# Substitutions in a nanobody designed against YjbR

The target was the YjbR protein from Pseudonocardiaceae: MVSAEDFRDLALNLLESEEVETWGHPTFRVGDKMFAAMDGDGHRATVKATPEEQEALIAAAPQTYAVADYVGRYGWVSVDLRVADPKEIAELVREAWRRTAPKRLVDRHDAAESRSVQ

The starting binder was a nanobody: QVQLQESGGGLVQAGGSLRLSCTTSGFTDSGYTMSWFRQAPGEEREFVGEIRVSSGSTRYADSVKGRFTISRDNAKNTFYLQMNSLKTEDTAVYYCARRPVFAGPSDRELYEPWGQGTQVTVSS

Here is the predicted structure of the unmutated complex.
Amino acid sequence: MVSAEDFRDLALNLLESEEVETWGHPTFRVGDKMFAAMDGDGHRATVKATPEEQEALIAAAPQTYAVADYVGRYGWVSVDLRVADPKEIAELVREAWRRTAPKRLVDRHDAAESRSVQ
Amino acid sequence: QVQLQESGGGLVQAGGSLRLSCTTSGFTDSGYTMSWFRQAPGEEREFVGEIRVSSGSTRYADSVKGRFTISRDNAKNTFYLQMNSLKTEDTAVYYCARRPVFAGPSDRELYEPWGQGTQVTVSS
């Protein structure tokens, strides 16, 4: 289970991430581009991914993952946060951020991550 | 696939009015907004205003607030941009686009579809 606050923390702890509300929907952005959003009630999230990743997630856990409304054709995934695995969601959100962030931020992240693995 | 068609552009004197139409070829559900953008030669595309399909609520860029009004006719699947008190700086190609309610102006890869555009020319 991932609460709305937990999801918000996962998204906002990424470098230069910001929360912007658009028409009552919390959205999470880096460089003014969206990589994740939540429903107004905080029960579902929409997270940027690839079509292959979307297909794999849905196949593995169809009660947790679905094709996202409106943007699913671009590989975005809808997640039921009430039943989601927190570790899996943390990775999904980090990858969404990586696909969206400017190169300088991704390079900073990769440099820090390489240091951690040592 | 849903398509958008703008119409109503033309030549108008400063201080005049025009009404642009954006007609959709199919259903657009409550999770979308219909947005108007404009592009002057050599400039980037600029947000003008939008209307939320579910509520009819509108938002406008500061440069057009009080002069432009967006409305809809659900029976005709048509959205309108009423432009009053036109200025020469309003000269541009005007586009309508459909976007998810959570998308921002910088998320243009998520907008689908875009219309072909209609030219508005305001002469002094």

The site combined aromatic target residues (W23, H25, Y70, Y74), aliphatic ones (M34, A37, V71) and charged ones (R29, D32, K33, R73). The binder's CDR1 loop met target Y70, CDR2 gathered around target W23, and CDR3 stretched across the site. Numbering runs sequentially along each chain, without an antibody scheme.

All structures and changes in binding were computed, not measured. Each variant was built on and compared with the best design so far, called the baseline.

## F to L at position 102, Y to A at position 111

In CDR3, F102 lay against target H25, M34, A37 and V71, while Y111 grazed target Y74. Predicted affinity was much higher, and this variant became the baseline. L102 kept those contacts except target V71, which binder P100 picked up, and A111 made a backbone hydrogen bond to target Y74. Smaller side chains may have let the loop settle better, though neither substitution was tested alone.

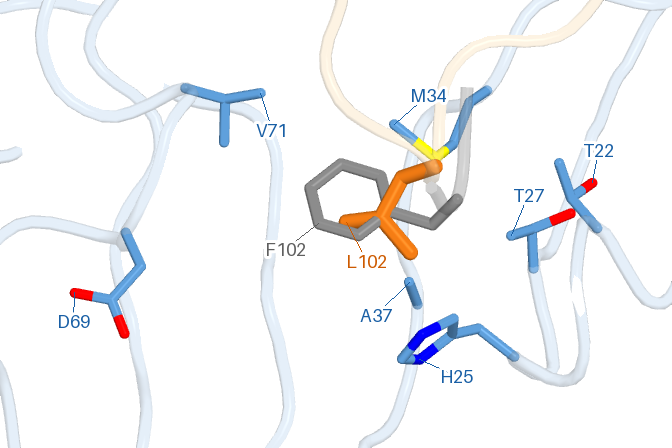
F to L at position 102 (old side chain gray, new orange), with target residues including H25, M34, A37 and V71 in blue. The close-ups each come from a single predicted structure, whose polar contacts are dashed; the text follows the consensus of the predictions, so the two can differ.

## R to L at position 52

R52 in CDR2 rested against target W23. The substitution gave higher predicted affinity and was carried forward. L52 touched the same tryptophan, probably covering its ring without the cost of partly burying a charge.

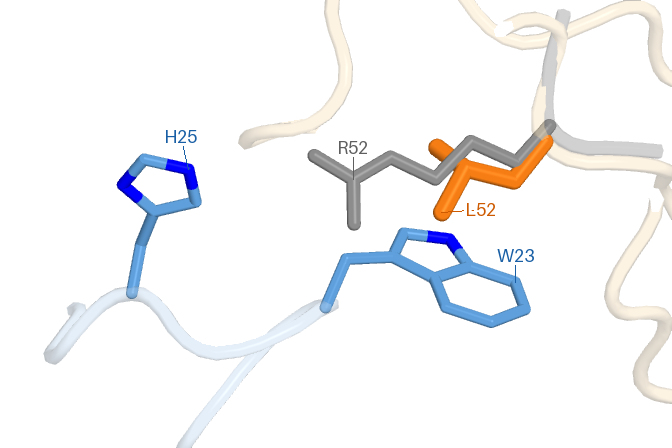
R to L at position 52, with target W23 and H25.

## S to R at position 57, V to W at position 101, S to G at position 106

Binder S57 and V101 touched target W23, and S106 met target D32 and K33. Predicted affinity was essentially unchanged, so the baseline stayed. W101 reached target H25 and made a backbone hydrogen bond to target W23, but binder E50 lost its own bond there and G106 made little contact. Gains and losses may have cancelled.

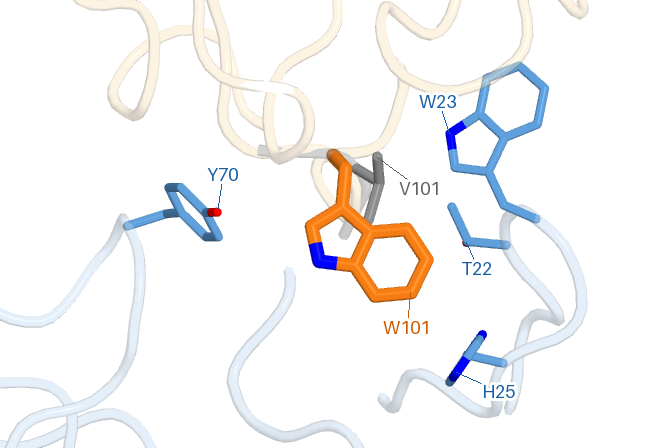
V to W at position 101, with target W23, H25 and Y70.

## G to N at position 31, S to K at position 57

G31 in CDR1 only brushed target Y70, and S57 in CDR2 contacted target W23. This pair had much lower predicted affinity. K57 kept its contact and N31 gained a backbone hydrogen bond to target Y70, but binder D29, V101 and L110 each lost packing. Either substitution could have shifted the loops.

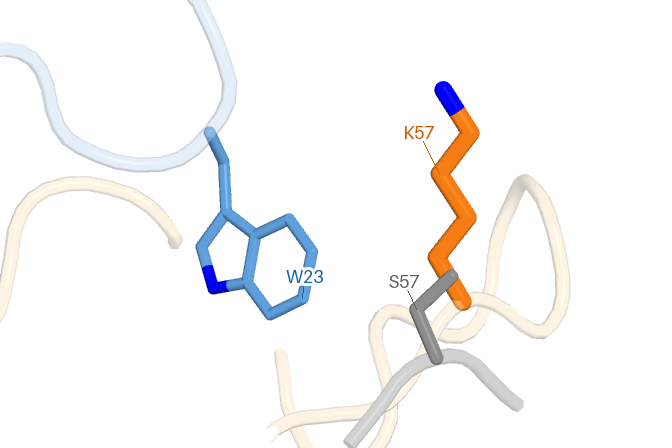
S to K at position 57, with target W23.

## G to F at position 31

Binder G31, at the edge of target Y70, was replaced alone. Predicted affinity came out much lower. F31 pressed against that tyrosine while binder D29 lost its packing there, suggesting that CDR1 needed glycine's small size or backbone freedom.

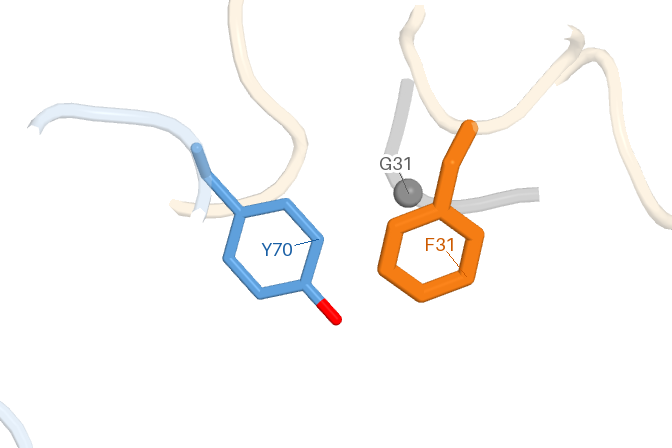
G to F at position 31, with target Y70.

## T to E at position 58, S to G at position 106, E to L at position 109

Binder T58 skimmed target W23, S106 met target D32 and K33, and E109 formed a salt bridge with that lysine. Predicted affinity was much lower, and no reliable binding arrangement emerged. Since G106 had appeared earlier without a net penalty, removing the salt bridge or adding a charge at 58 was the likelier cause.

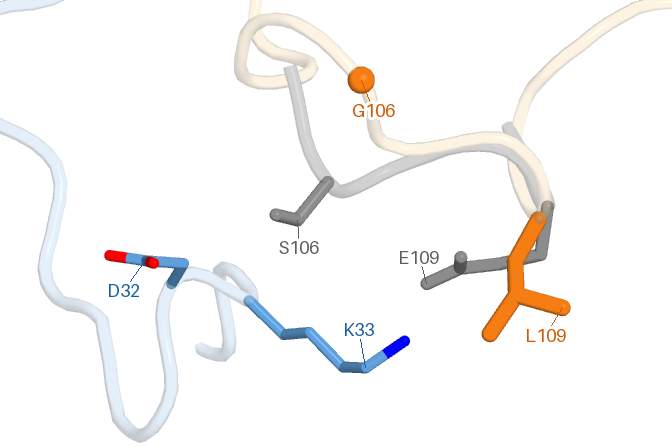
E to L at position 109 and S to G at position 106, with target D32 and K33.

## V to W at position 101, L to G at position 102, E to D at position 112

In CDR3, V101 touched target W23, L102 covered target H25, M34 and A37, and E112 paired with target R73. The result was much lower predicted affinity. D112 preserved the salt bridge and W101 spread widely, but G102 retained only a backbone hydrogen bond to target R29. Losing leucine's hydrophobic packing probably mattered most.

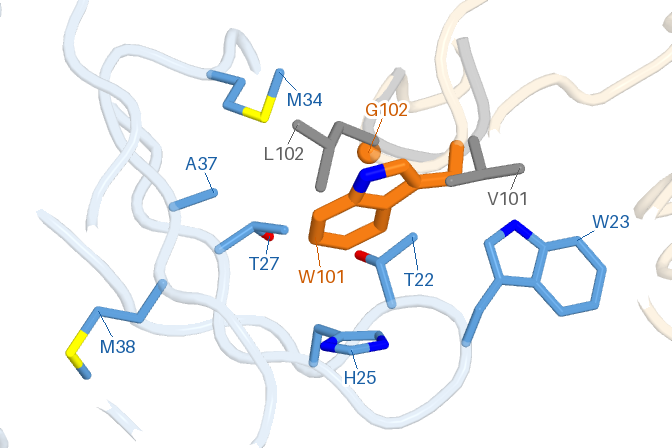
L to G at position 102 and V to W at position 101, with target W23, H25, M34 and A37.

## G to Y at position 31, V to H at position 101

Binder G31 grazed target Y70, and V101 leaned on target W23. Predicted affinity was lower. Both new rings contacted target Y70, and H101 exchanged target W23 for H25. The loss of glycine may again have outweighed the added packing.

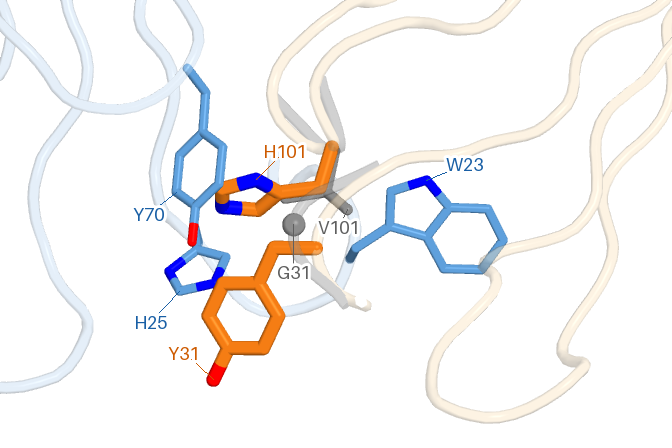
V to H at position 101 and G to Y at position 31, with target W23, H25 and Y70.

## T to N at position 33, S to L at position 57

Binder T33 and S57 both bordered target W23. Together, the substitutions gave lower predicted affinity. L57 stayed against the ring, but N33 hardly reached it and binder V101 lost its packing there, so poorer coverage of the tryptophan was a plausible cause.

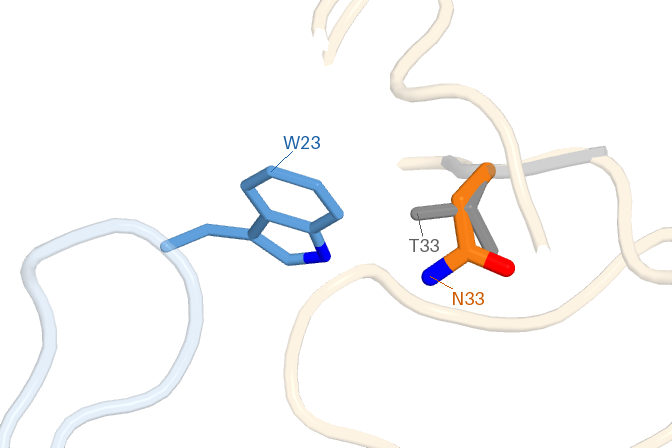
T to N at position 33, with target W23.

## S to G at position 55, R to I at position 99, R to E at position 108

Binder S55 and R99 had no consistent target partner, while R108 sat near the similarly positive target K33. Predicted affinity ended up lower. That repulsion disappeared, and none of the new residues engaged the target steadily. Direct contacts did not explain the result.

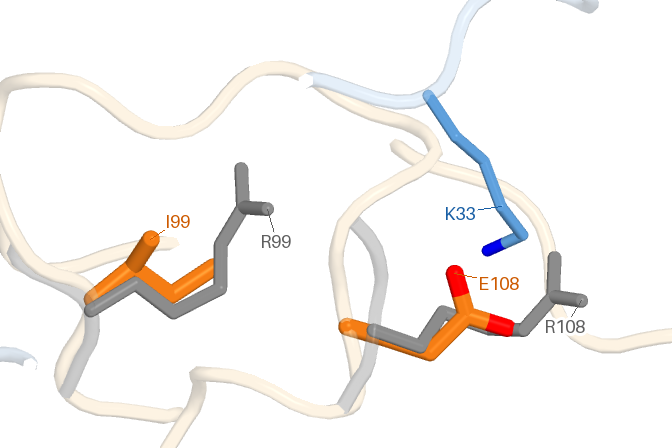
R to E at position 108 and R to I at position 99, with target K33.

## E to V at position 50

E50 in CDR2 lay against target W23 and hydrogen-bonded to it. With valine, predicted affinity was much lower, and the binder could not be placed confidently. Short, branched and nonpolar, valine probably lacked the reach or polarity needed beside the indole ring.

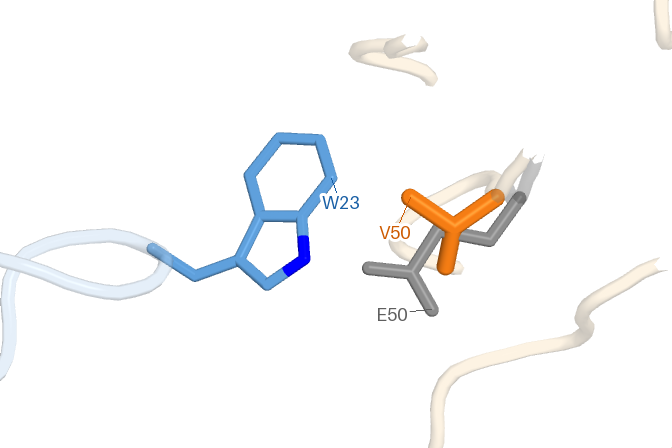
E to V at position 50, overlaid on the baseline pose, with target W23.

## G to N at position 31, T to S at position 58

Binder G31 and T58 made glancing contact with target Y70 and W23, respectively. Predicted affinity proved much lower. Both replacements remained peripheral, yet binder D29, V101 and L110 lost the same packing as in the earlier N31 variant, pointing toward the shared asparagine.

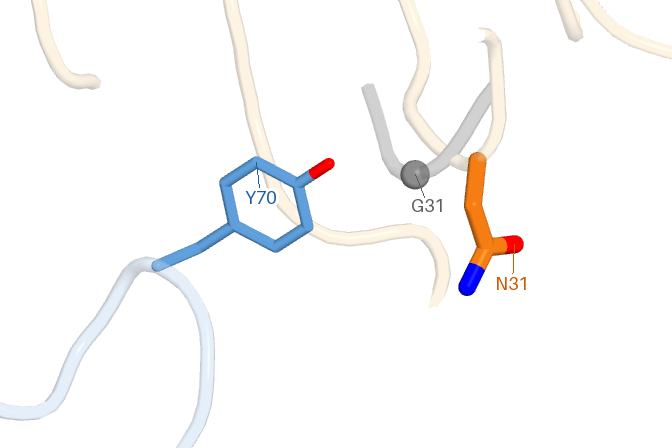
G to N at position 31, with target Y70.

## G to V at position 31, L to F at position 52, T to V at position 58

Binder L52 rested on target W23, which T58 only brushed, and G31 skimmed target Y70. This variant had much lower predicted affinity. F52 kept its contact and V31 settled against target Y70, but binder D29 and Y32 lost their hold on that tyrosine, again suggesting a disturbed CDR1.

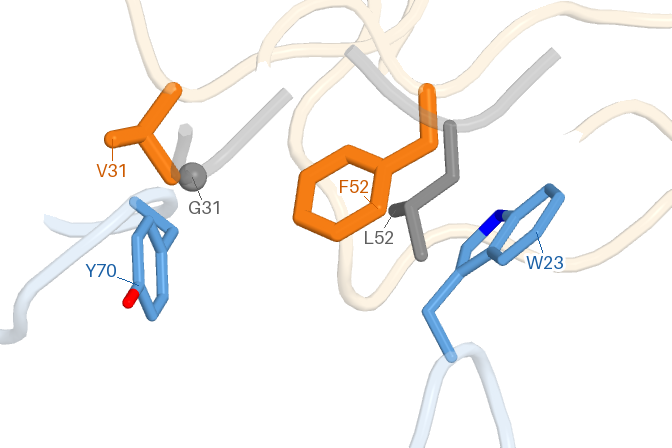
L to F at position 52 and G to V at position 31, with target W23 and Y70.

## D to Y at position 29, T to Y at position 33, S to H at position 106

Binder D29 hydrogen-bonded to target Y70, T33 touched target W23, and S106 met target D32 and K33. Predicted affinity was much lower, with no dependable pose. Any of the three bulkier side chains might have crowded the interface.

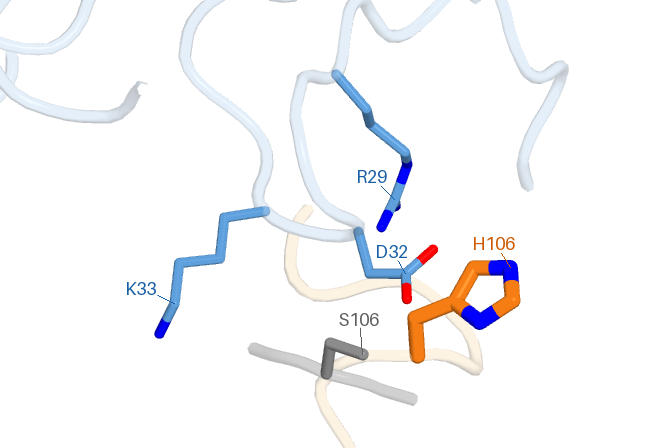
S to H at position 106, with target R29, D32 and K33.

## D to Y at position 107

D107 in CDR3 formed a salt bridge with target R29 and a hydrogen bond to the backbone of target M34. Replacing it left predicted affinity much lower and the binder's placement uncertain. A large, neutral ring presumably could not fill the compact carboxylate's two roles.

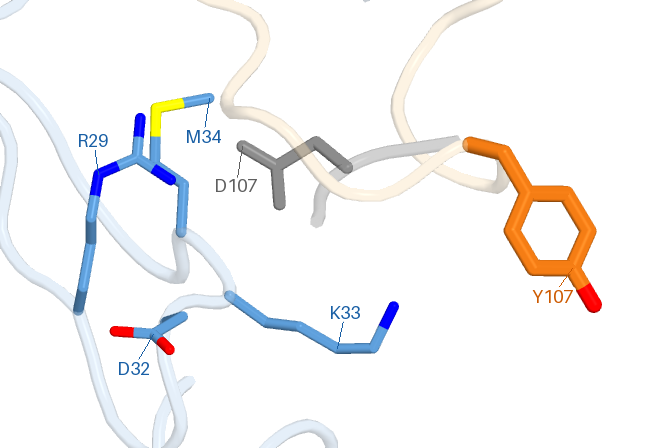
D to Y at position 107, overlaid on the baseline pose, with target R29, D32, K33 and M34.

## S to R at position 57, R to E at position 108, A to F at position 111

Binder S57 contacted target W23, R108 lay near target K33, and A111 touched target Y74 only lightly in this comparison. Predicted affinity was lower. R57 kept its contact, E108 had no steady partner, and F111 made a backbone hydrogen bond to target Y74. Binder E109 gained a salt bridge to target K48, while contacts around target W23 rearranged. These mixed changes offered no clear explanation.

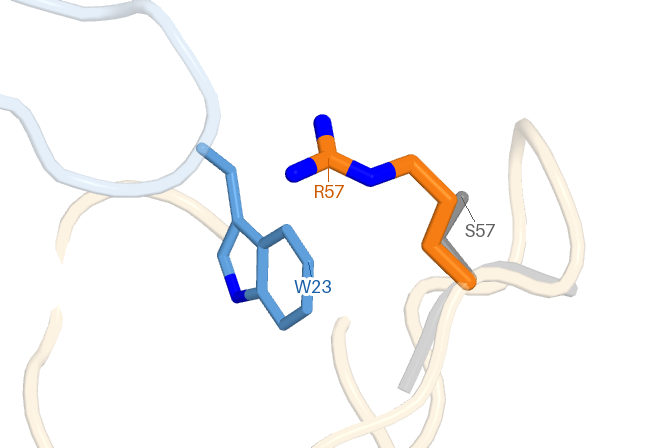
S to R at position 57, with target W23.

## V to Y at position 101, S to G at position 106, E to D at position 112

In CDR3, V101 touched target W23, S106 met target D32 and K33, and E112 paired with target R73. Predicted affinity was higher, and all three substitutions were kept. Y101 lay against target H25 and Y70 with a backbone hydrogen bond to target W23, G106 made backbone hydrogen bonds to target D32 and K33, and D112 retained the salt bridge. Broader aromatic packing and a closer backbone fit may both have helped, but no substitution was isolated.

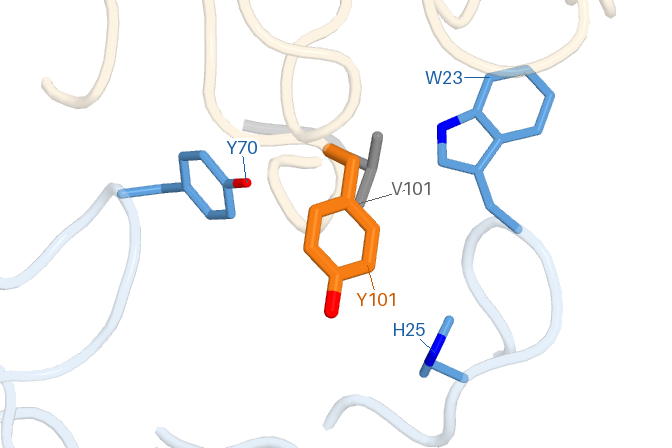
V to Y at position 101, with target W23, H25 and Y70.

## What the predictions favor against YjbR

That last variant was the best overall, with much higher predicted affinity than the start. It carried L52, Y101, L102, G106, A111 and D112: QVQLQESGGGLVQAGGSLRLSCTTSGFTDSGYTMSWFRQAPGEEREFVGEILVSSGSTRYADSVKGRFTISRDNAKNTFYLQMNSLKTEDTAVYYCARRPYLAGPGDRELADPWGQGTQVTVSS

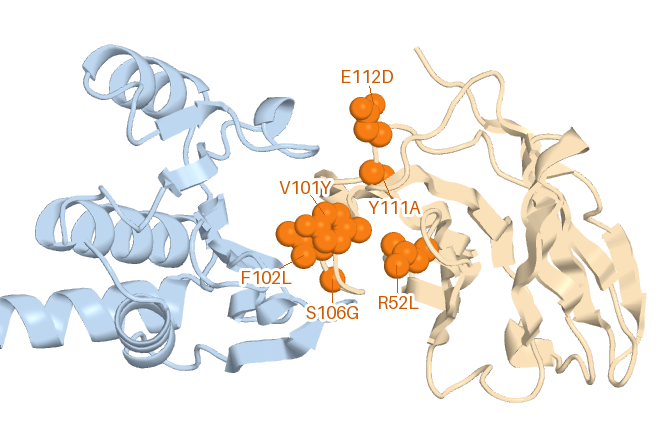
The final complex, with the target pale blue, the binder pale orange and side chains differing from the start as orange spheres.

The predictions favored surrounding target W23 with binder T33, E50 and a nonpolar L52, and holding target Y70 with binder D29 and Y32. In CDR3, they favored leucine at 102 against target H25 and M34, along with tyrosine at 101 and small residues at 106 and 111, although these were tested only in combinations. Acidic side chains at binder positions 107, 109 and 112 matched target R29, K33 and R73, respectively.

The predictions argued against valine at 50, tyrosine at 107 and, less directly, removing the side chain at 102. Every variant that replaced binder G31 had lower predicted affinity, even when the new residue added contact, so that position was best left as glycine.